# An antibody Fv against a bacterial stress protein

An arginine on a helix marked this site on a bacterial stress protein, offering both a charged tip for hydrogen bonds and a long stem for packing.

Target sequence: MFRHIVLLAWTADATAEQKADAAAQLAKLPGAIPEIRHYEIGVDAGVNEGNHDLAVVADFDDVDGYLVYRDHPAHLAVITDYLKPILATRAAVQHQL

Starting Fv: VH: EVQLVESGGGLVQPGGSLKLSCAASGFTFSDSYMNWVRQAPGKGLEWVARILIDFFSYDTYYADSVKDRFTISRDDSKNTAYLQMNNLKTEDTAVYYCARQALDEPAGLDYWGQGTLVTVSS VL: QTVVTQEPSLTVSPGGTVTLTCGSSTGAITYLNLVNWVQQKPGQAPRGLIGSTSNRFSGTPARFSGSLLGGKAALTLSGVQPEDEAEYYCLLPYSLSVVFGGGTKLTVL

Structure prediction before any mutation:
């Protein structure tokens, strides 16, 4: 199993609706992309200042499955239409399970 | 109207260098992957390199035949992609095309430039 | 190393129907492979015809259709015109690299 973890931070001017739409659109991706074996989205709980705003954890059979997801038109549409307009920072790590 | 215009081709000796440019217009350049594809005289199409978008840190990919010699880059503020070609070999002689990779439906290499000729000859 | 295989040449009469195929050495092609088809007329730059396996790019005539056939990608031309005489490439947009087929030279007689 191959795990992909992304942390996203929104711009200061991002609206609550924009943030909710971004999370909702990401949540639809497992239904469109069969290579996703496990998919979790978490909004930051607000316990510590300086945290990122959203976490995405996605699991695949292997690296090739992740690369199909990365370049999938459904995923790229979410990035272009919902993430990029409000994105301040992105951090990612990937590891074997 | 989507337009891609390659430039920077020419005659160069083996071991030399060239830098190709691909000027883009008529679409949101920063939302597309960009590719270089070459065609040797009388031969088929051969993929050379791809560069992703800012969201993916402009990650780059290369055909094995050019890896470590060629560098793809982009400047989104100038709507331009580049191919730096170093240590050129005679087998690199080809017409070099840039191609847009559309990321929304329908996805793929939809628009191509007219190409620029690179001739590597001693 | 992935190899993409196409018929080297095919011939069709004007008004006829022809199907070009595209096979991969790594296994059966599915809709998830997002196959593209590219046309190159003699002396011209390539242009995209089909993306995402079956979807025509803007400006692609309706006589061109993309599909899957027996574990291969297929490009079908119905009602072939003389101007369709060209070389046709399929490509697999693999995540680490793009792999082109060798091309099919279509002759319209």
């Amino acid at each position: 199993m191959f795990r992909h973890i992304v942390l996203l931070a929104w711009t200061a001017d991002a609206t609550a609706e924009q943030k909710a739409d971004a999370a909702a659109q990401l949540a639809k991706l497992p239904g469109a992309i069969p290579e996703i074996r496990h998919y979790e989205i978490g909004v930051d709980a607000g316990v510590n200042e300086g945290n990122h705003d959203l976490a995405v954890v996605a699991d695949f059979d292997d690296v090739d499955g992740y690369l199909v997801y990365r370049d999938h038109p459904a995923h790229l549409a979410v990035i272009t239409d919902y993430l990029k307009p409000i994105l301040a920072t992105r951090a990612a790590v990937q590891h074997q399970l | 109207e989507v337009q891609l215009v390659e430039s920077g081709g020419g005659l160069v000796q083996p071991g030399g260098s060239l830098k190709l440019s691909c000027a883009a217009s008529g679409f949101t350049f920063s939302d597309s992957y960009m590719n270089w594809v070459r065609q040797a005289p009388g031969k088929g199409l051969e993929w050379v390199a791809r560069i992703l978008i800012d969201f993916f840190s402009y990650d780059t990919y290369y055909a094995d035949s050019v890896k470590d010699r060629f560098t793809i880059s982009r400047d989104d503020s100038k709507n331009t992609a580049y191919l730096q070609m170093n240590n050129l070999k005679t087998e690199d002689t080809a017409v070099y095309y840039c191609a847009r990779q559309a990321l929304d439906e329908p996805a793929g290499l939809d628009y191509w430039g007219q190409g620029t000729l690179v001739t590597v000859s001693s | 190393q992935t190899v993409v295989t196409q018929e080297p040449s095919l011939t069709v009469s004007p008004g006829g129907t022809v199907t070009l195929t595209c096979g991969s050495s790594t296994g059966a092609i599915t809709y998830l492979n997002l196959v593209n088809w590219v046309q190159q007329k003699p002396g011209q730059a390539p242009r995209g015809l089909i993306g995402s396996t079956s979807n025509r790019f803007s400006g692609t005539p309706a006589r061109f259709s993309g599909s899957l056939l027996g574990g291969k990608a297929a490009l079908t031309l119905s009602g072939v015109q003389p101007e369709d005489e060209a070389e046709y490439y399929c490509l697999l947009p693999y995540s680490l690299s793009v792999v082109f087929g060798g091309g099919t030279k279509l002759t319209v007689l």

All structures and binding effects here were computed, not measured, however plausible they look. Numbering is sequential along each chain, without an antibody scheme.

That arginine, target R70, lay beside a nonpolar stretch including L76, I79 and L83, with D71 and K84 adding further charges. Each variant was made from the best design so far, the template.

## Heavy-chain L52->Q and light-chain L34->F

Heavy-chain L52 in CDR-H2 rested against target R70, and light-chain L34 in CDR-L1 against target P73. With both mutations in place, predicted binding fell. No reliable pose emerged, so neither could be singled out.

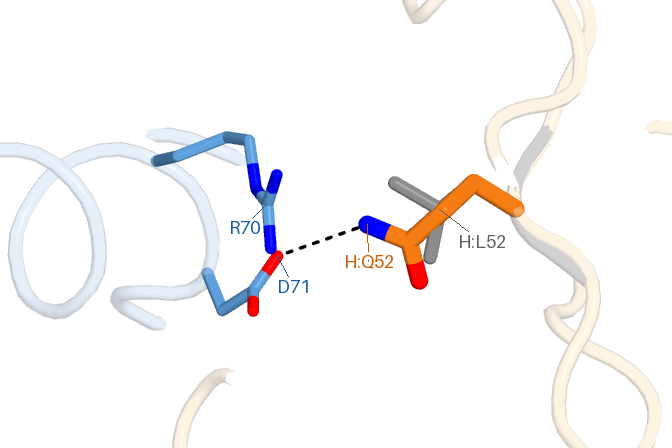
Heavy-chain L52->Q near target R70 and D71, with the old side chain gray, the new orange and target residues blue. Dashes in these pictures mark polar contacts in a single prediction; the text goes by what most predictions agree on, which may be fewer bonds.

## Heavy-chain L52->K

Here only the leucine beside target R70 changed. The short version of the prediction for L52->K: likely worse binding. The pose was uncertain, but both replacements put polar groups where nonpolar packing may have been needed.

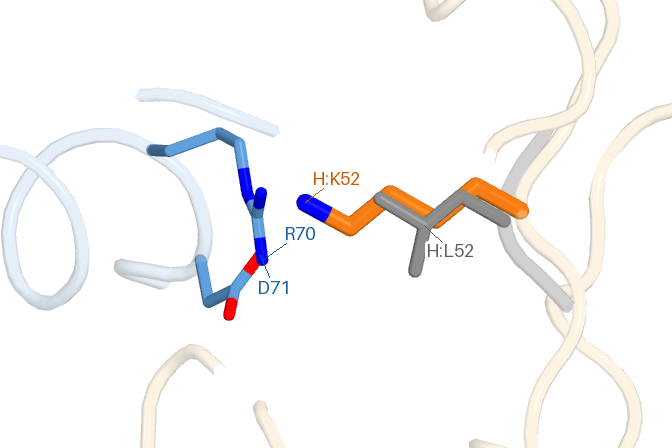
Heavy-chain L52->K, overlaid on the template's pose, near target R70 and D71.

## Heavy-chain D31->N and Y33->L

In CDR-H1, D31 formed a salt bridge with target K84, and Y33 hydrogen-bonded to target D71. The double change hurt predicted binding. No dependable geometry resulted; losing the charge, the phenol or both could have been responsible.

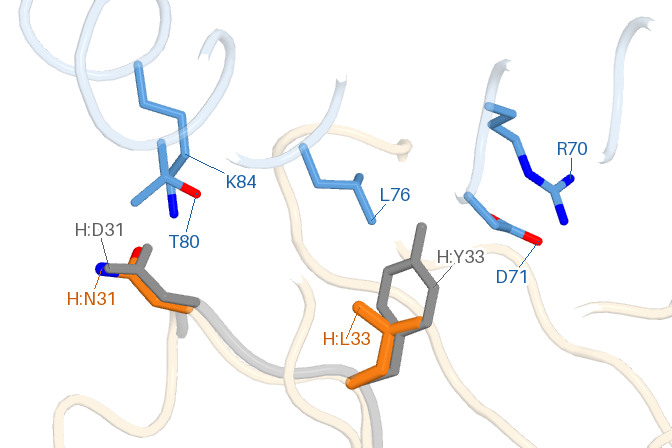
Heavy-chain D31->N and Y33->L, overlaid near target D71, L76 and K84.

## Heavy-chain Y33->T and F55->Y

Heavy-chain Y33 met target D71, while F55 in CDR-H2 nestled among target I79, L83, L87 and R90. This variant was classed as affinity-reducing in the prediction. Its placement was unclear, though threonine may have fallen short of D71, or tyrosine's hydroxyl suited the nonpolar patch poorly.

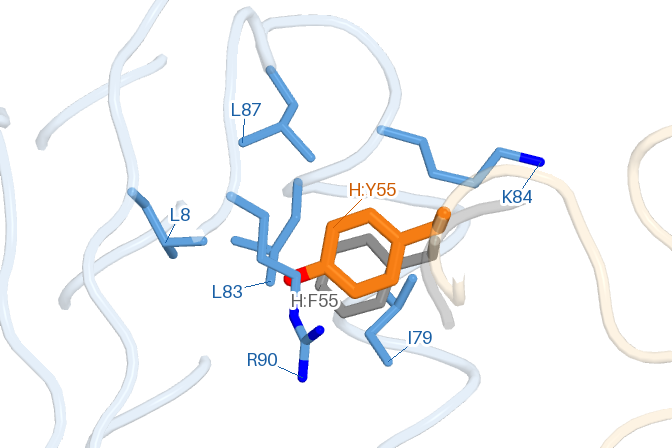
Heavy-chain F55->Y, overlaid near target I79, L83, L87 and R90.

## Heavy-chain F56->Y

The neighbouring CDR-H2 ring, F56, lay against target R70, H75, L76 and I79. With tyrosine in place, modelled binding probably fell. The contacts could not be trusted, but burying a hydroxyl without a partner would carry a cost.

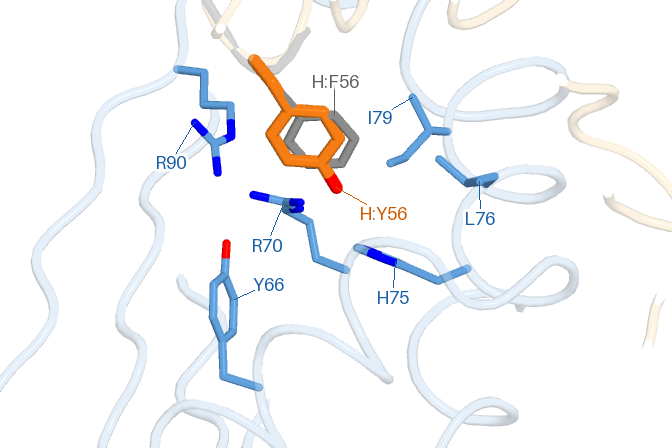
Heavy-chain F56->Y among target Y66, R70, H75, L76 and I79.

## Heavy-chain F56->V

A small, branched side chain replaced the ring between target R70 and I79. In short, F56->V was expected to worsen binding. Without a settled pose, I could only infer that valine left space unfilled.

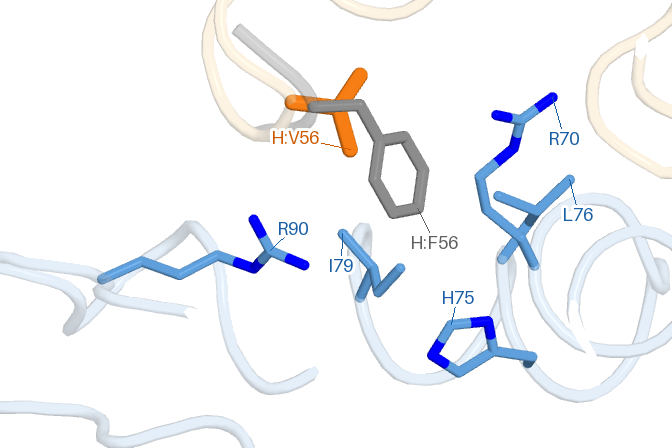
Heavy-chain F56->V, overlaid near target R70, H75, L76 and I79.

## Heavy-chain Y33->W

This tyrosine both touched target D71 and hydrogen-bonded to it. The Y33->W change hurt computed binding. No convincing complex formed; tryptophan, like leucine and threonine, presumably could not reproduce the placement of tyrosine's hydroxyl.

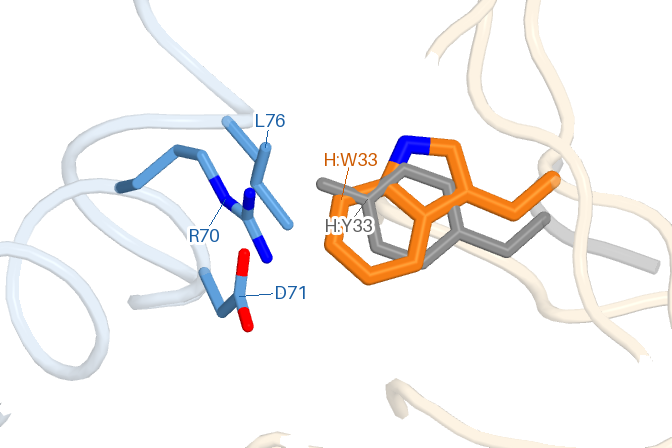
Heavy-chain Y33->W beside target R70, D71 and L76.

## Heavy-chain Y58->S and light-chain L34->F

Heavy-chain Y58 in CDR-H2 had no consistent target contact, whereas light-chain L34 touched target P73. The prediction classed this pair as affinity-reducing. The pose was unresolved, and since L34->F again came with another mutation, its own effect stayed unknown.

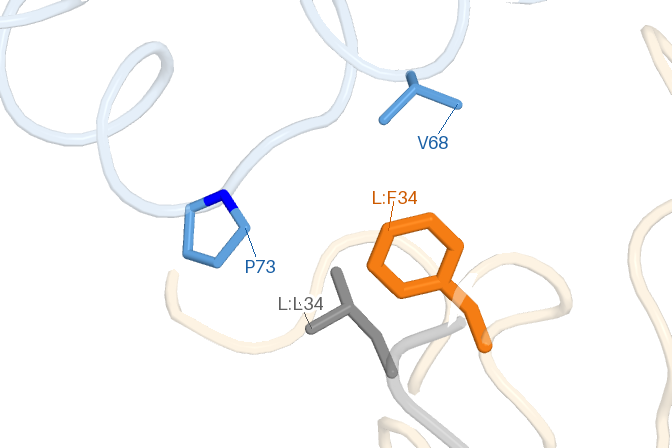
Light-chain L34->F near target V68 and P73.

## Heavy-chain F55->P and L103->D

Heavy-chain F55 covered the patch around target L83, and L103 in CDR-H3 leaned on target L76. With proline and aspartate in place, predicted binding dropped. The model gave no firm contacts, but proline could have distorted CDR-H2, and a carboxylate makes a poor partner for leucine.

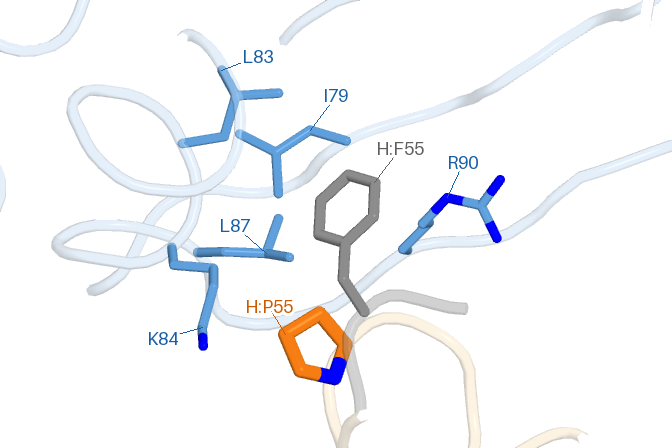
Heavy-chain F55->P, overlaid near target I79, L83, L87 and R90.

## Heavy-chain F56->A

This mutation removed the ring that met target R70, H75, L76 and I79. The short version for F56->A: weaker predicted binding. The arrangement was uncertain, though a methyl group could hardly have covered the same surface.

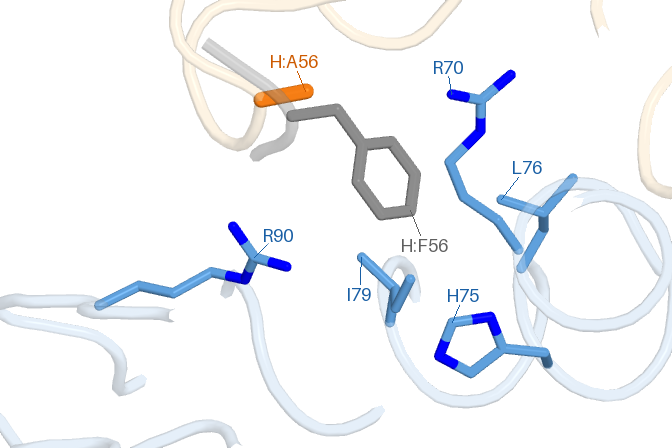
Heavy-chain F56->A, overlaid near target R70, H75, L76 and I79.

## Heavy-chain F55->I

Isoleucine replaced the ring against target I79, L83, L87 and R90, keeping the position nonpolar. The change hurt predicted binding. No trustworthy pose was found, but the result suggested that shape mattered as well as hydrophobicity.

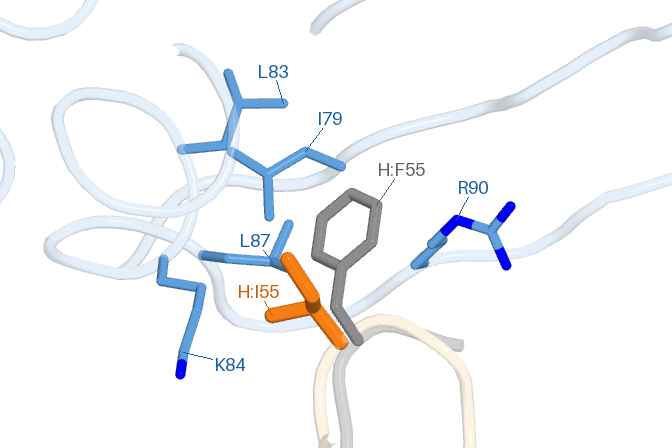
Heavy-chain F55->I, overlaid near target I79, L83, L87 and R90.

## Heavy-chain F55->S

The same ring, beside target L83 and L87, became a small polar residue. F55->S was predicted to be affinity-reducing. Its contacts were indeterminate, though serine presumably left the patch uncovered. The starting design remained the template.

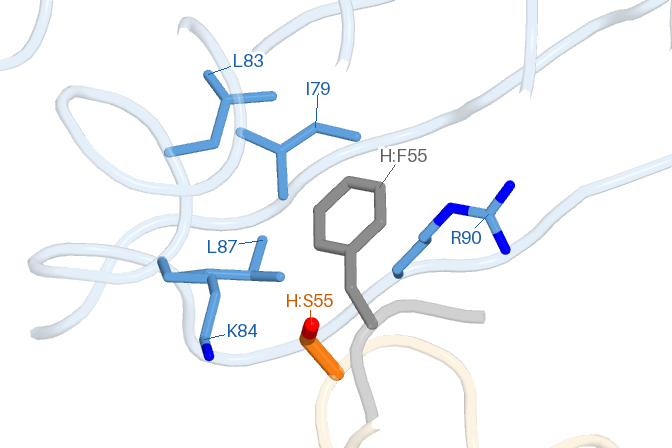
Heavy-chain F55->S, overlaid near target I79, L83, L87 and R90.

## Light-chain P93->L

P93 in CDR-L3 made no lasting contact with the target. With leucine in place, predicted binding rose sharply, and this variant became the template.

Leucine made no lasting contact either. Elsewhere, heavy-chain F55 gained a backbone hydrogen bond to target R90, and light-chain L34 lost target P73. The effect therefore looked indirect. Proline restricts the backbone and lacks an amide hydrogen, so replacing it may have let the binding loops settle differently.

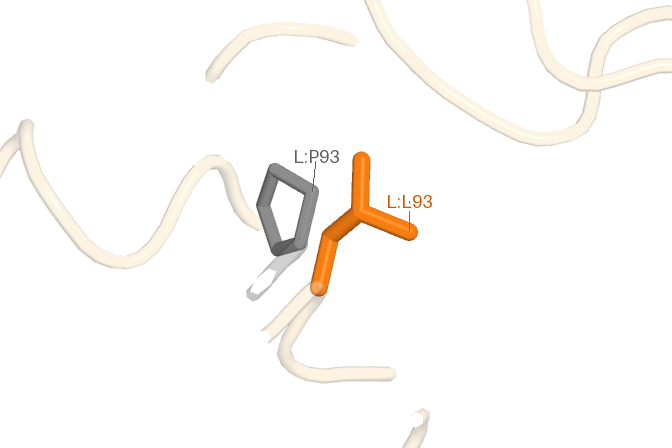
Light-chain P93->L, with no target residue close enough to draw.

## Heavy-chain F56->M and L103->V

Both original residues touched target L76, with F56 also reaching target R70, H75 and I79. The change badly hurt predicted binding and was dropped. There was no reliable pose; losing the ring fitted the earlier pattern, but valine could have contributed.

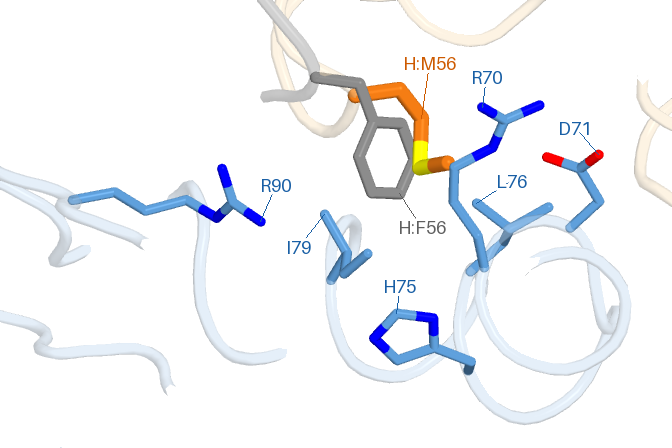
Heavy-chain F56->M, overlaid near target R70, H75, L76 and I79.

## Heavy-chain L103->R and A107->T

In CDR-H3, L103 rested on target L76, while A107 no longer held its initial contact with target P73. The pair was classed as affinity-enhancing in the prediction and carried forward.

Arginine lay along target A77 and T80, hydrogen-bonded to T80 and formed a salt bridge with D81. Threonine just grazed target P73. Heavy-chain S30 also gained a hydrogen bond to target K84, and heavy-chain Y33 reached target L76. The arginine's contacts offered a plausible explanation, but neither mutation was tried alone.

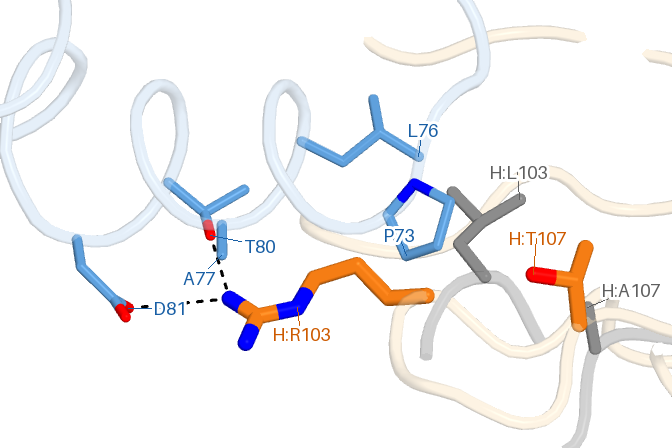
Heavy-chain L103->R and A107->T near target P73, A77, T80 and D81.

## Heavy-chain R103->W and light-chain L34->Y

Heavy-chain R103 engaged target A77, T80 and D81, while light-chain L34 had no steady target partner. With both aromatics in place, modelled binding rose, and both entered the template.

Tryptophan spread over target L76, A77 and T80, and tyrosine met target P73. The arginine's polar bonds disappeared, as did the hydrogen bond from heavy-chain S30 to target K84 and the contact of heavy-chain E105 with target P73. Broader packing by either ring, or both, may have outweighed those losses.

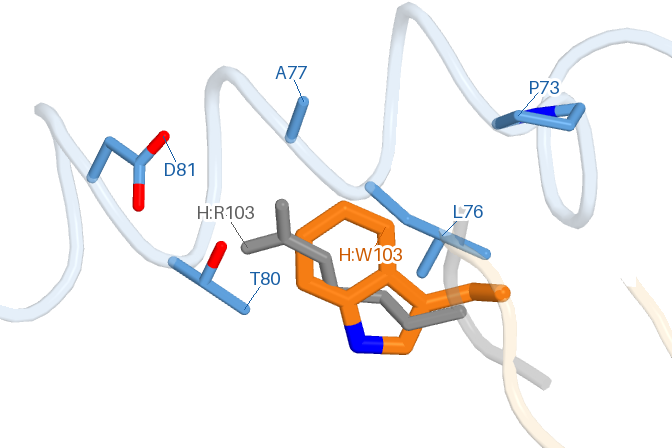
Heavy-chain R103->W near target L76, A77, T80 and D81.

## Light-chain S95->M and L96->W

Both CDR-L3 residues touched target L67, and S95 made a backbone hydrogen bond to target R70. The short version for this pair: much worse predicted binding, so the template stood.

Those contacts persisted, and methionine added target V68 and D71, while heavy-chain W103 lost target T80. The extra bulk may have shifted the Fv, but the contacts did not explain so large a drop.

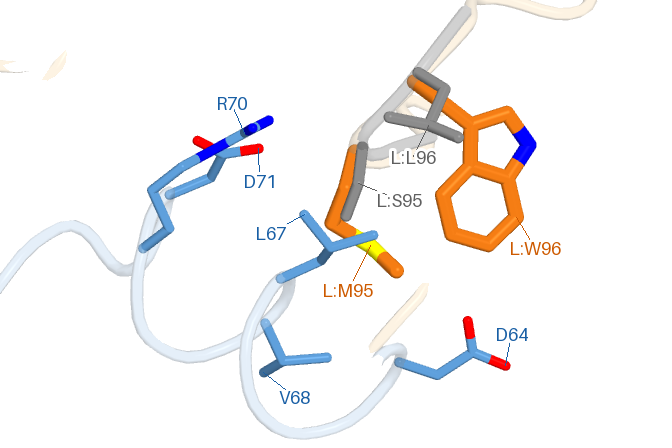
Light-chain S95->M and L96->W near target L67, V68, R70 and D71.

## The final design and what the target wanted

The best design combined light-chain P93->L and L34->Y with heavy-chain L103->W and A107->T. Its predicted binding was far better than the start's, and its interface was confidently modelled.

Final Fv: VH: EVQLVESGGGLVQPGGSLKLSCAASGFTFSDSYMNWVRQAPGKGLEWVARILIDFFSYDTYYADSVKDRFTISRDDSKNTAYLQMNNLKTEDTAVYYCARQAWDEPTGLDYWGQGTLVTVSS VL: QTVVTQEPSLTVSPGGTVTLTCGSSTGAITYLNYVNWVQQKPGQAPRGLIGSTSNRFSGTPARFSGSLLGGKAALTLSGVQPEDEAEYYCLLLYSLSVVFGGGTKLTVL

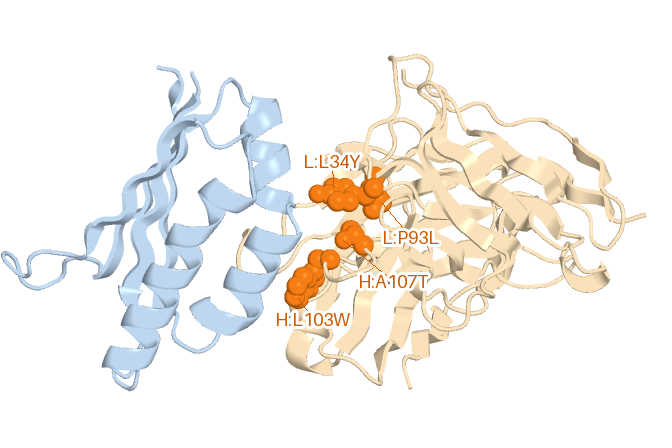
The final complex, target pale blue and binder pale orange, with side chains that differ from the start as orange spheres.

The predictions favored phenylalanine at heavy-chain 55 and 56, covering the target from R70 across I79 to L87 and R90. Around them, the best design kept heavy-chain Y33 bonded to target D71, heavy-chain D31 paired with target K84, and heavy-chain Y61, never varied, bonded to target R70.

They also favored, as a pair, tryptophan at heavy-chain 103 over target L76, A77 and T80, and tyrosine at light-chain 34 against target P73. Leucine in place of proline at light-chain 93 gave the only gain traceable to a single mutation, despite making no steady target contact.

They disfavored smaller or nonaromatic residues at heavy-chain 55 and 56, and probably tyrosine at 56. Polar replacements for heavy-chain L52, substitutes for heavy-chain Y33, and added bulk at light-chain 95 and 96 together also appeared only in variants predicted to bind worse.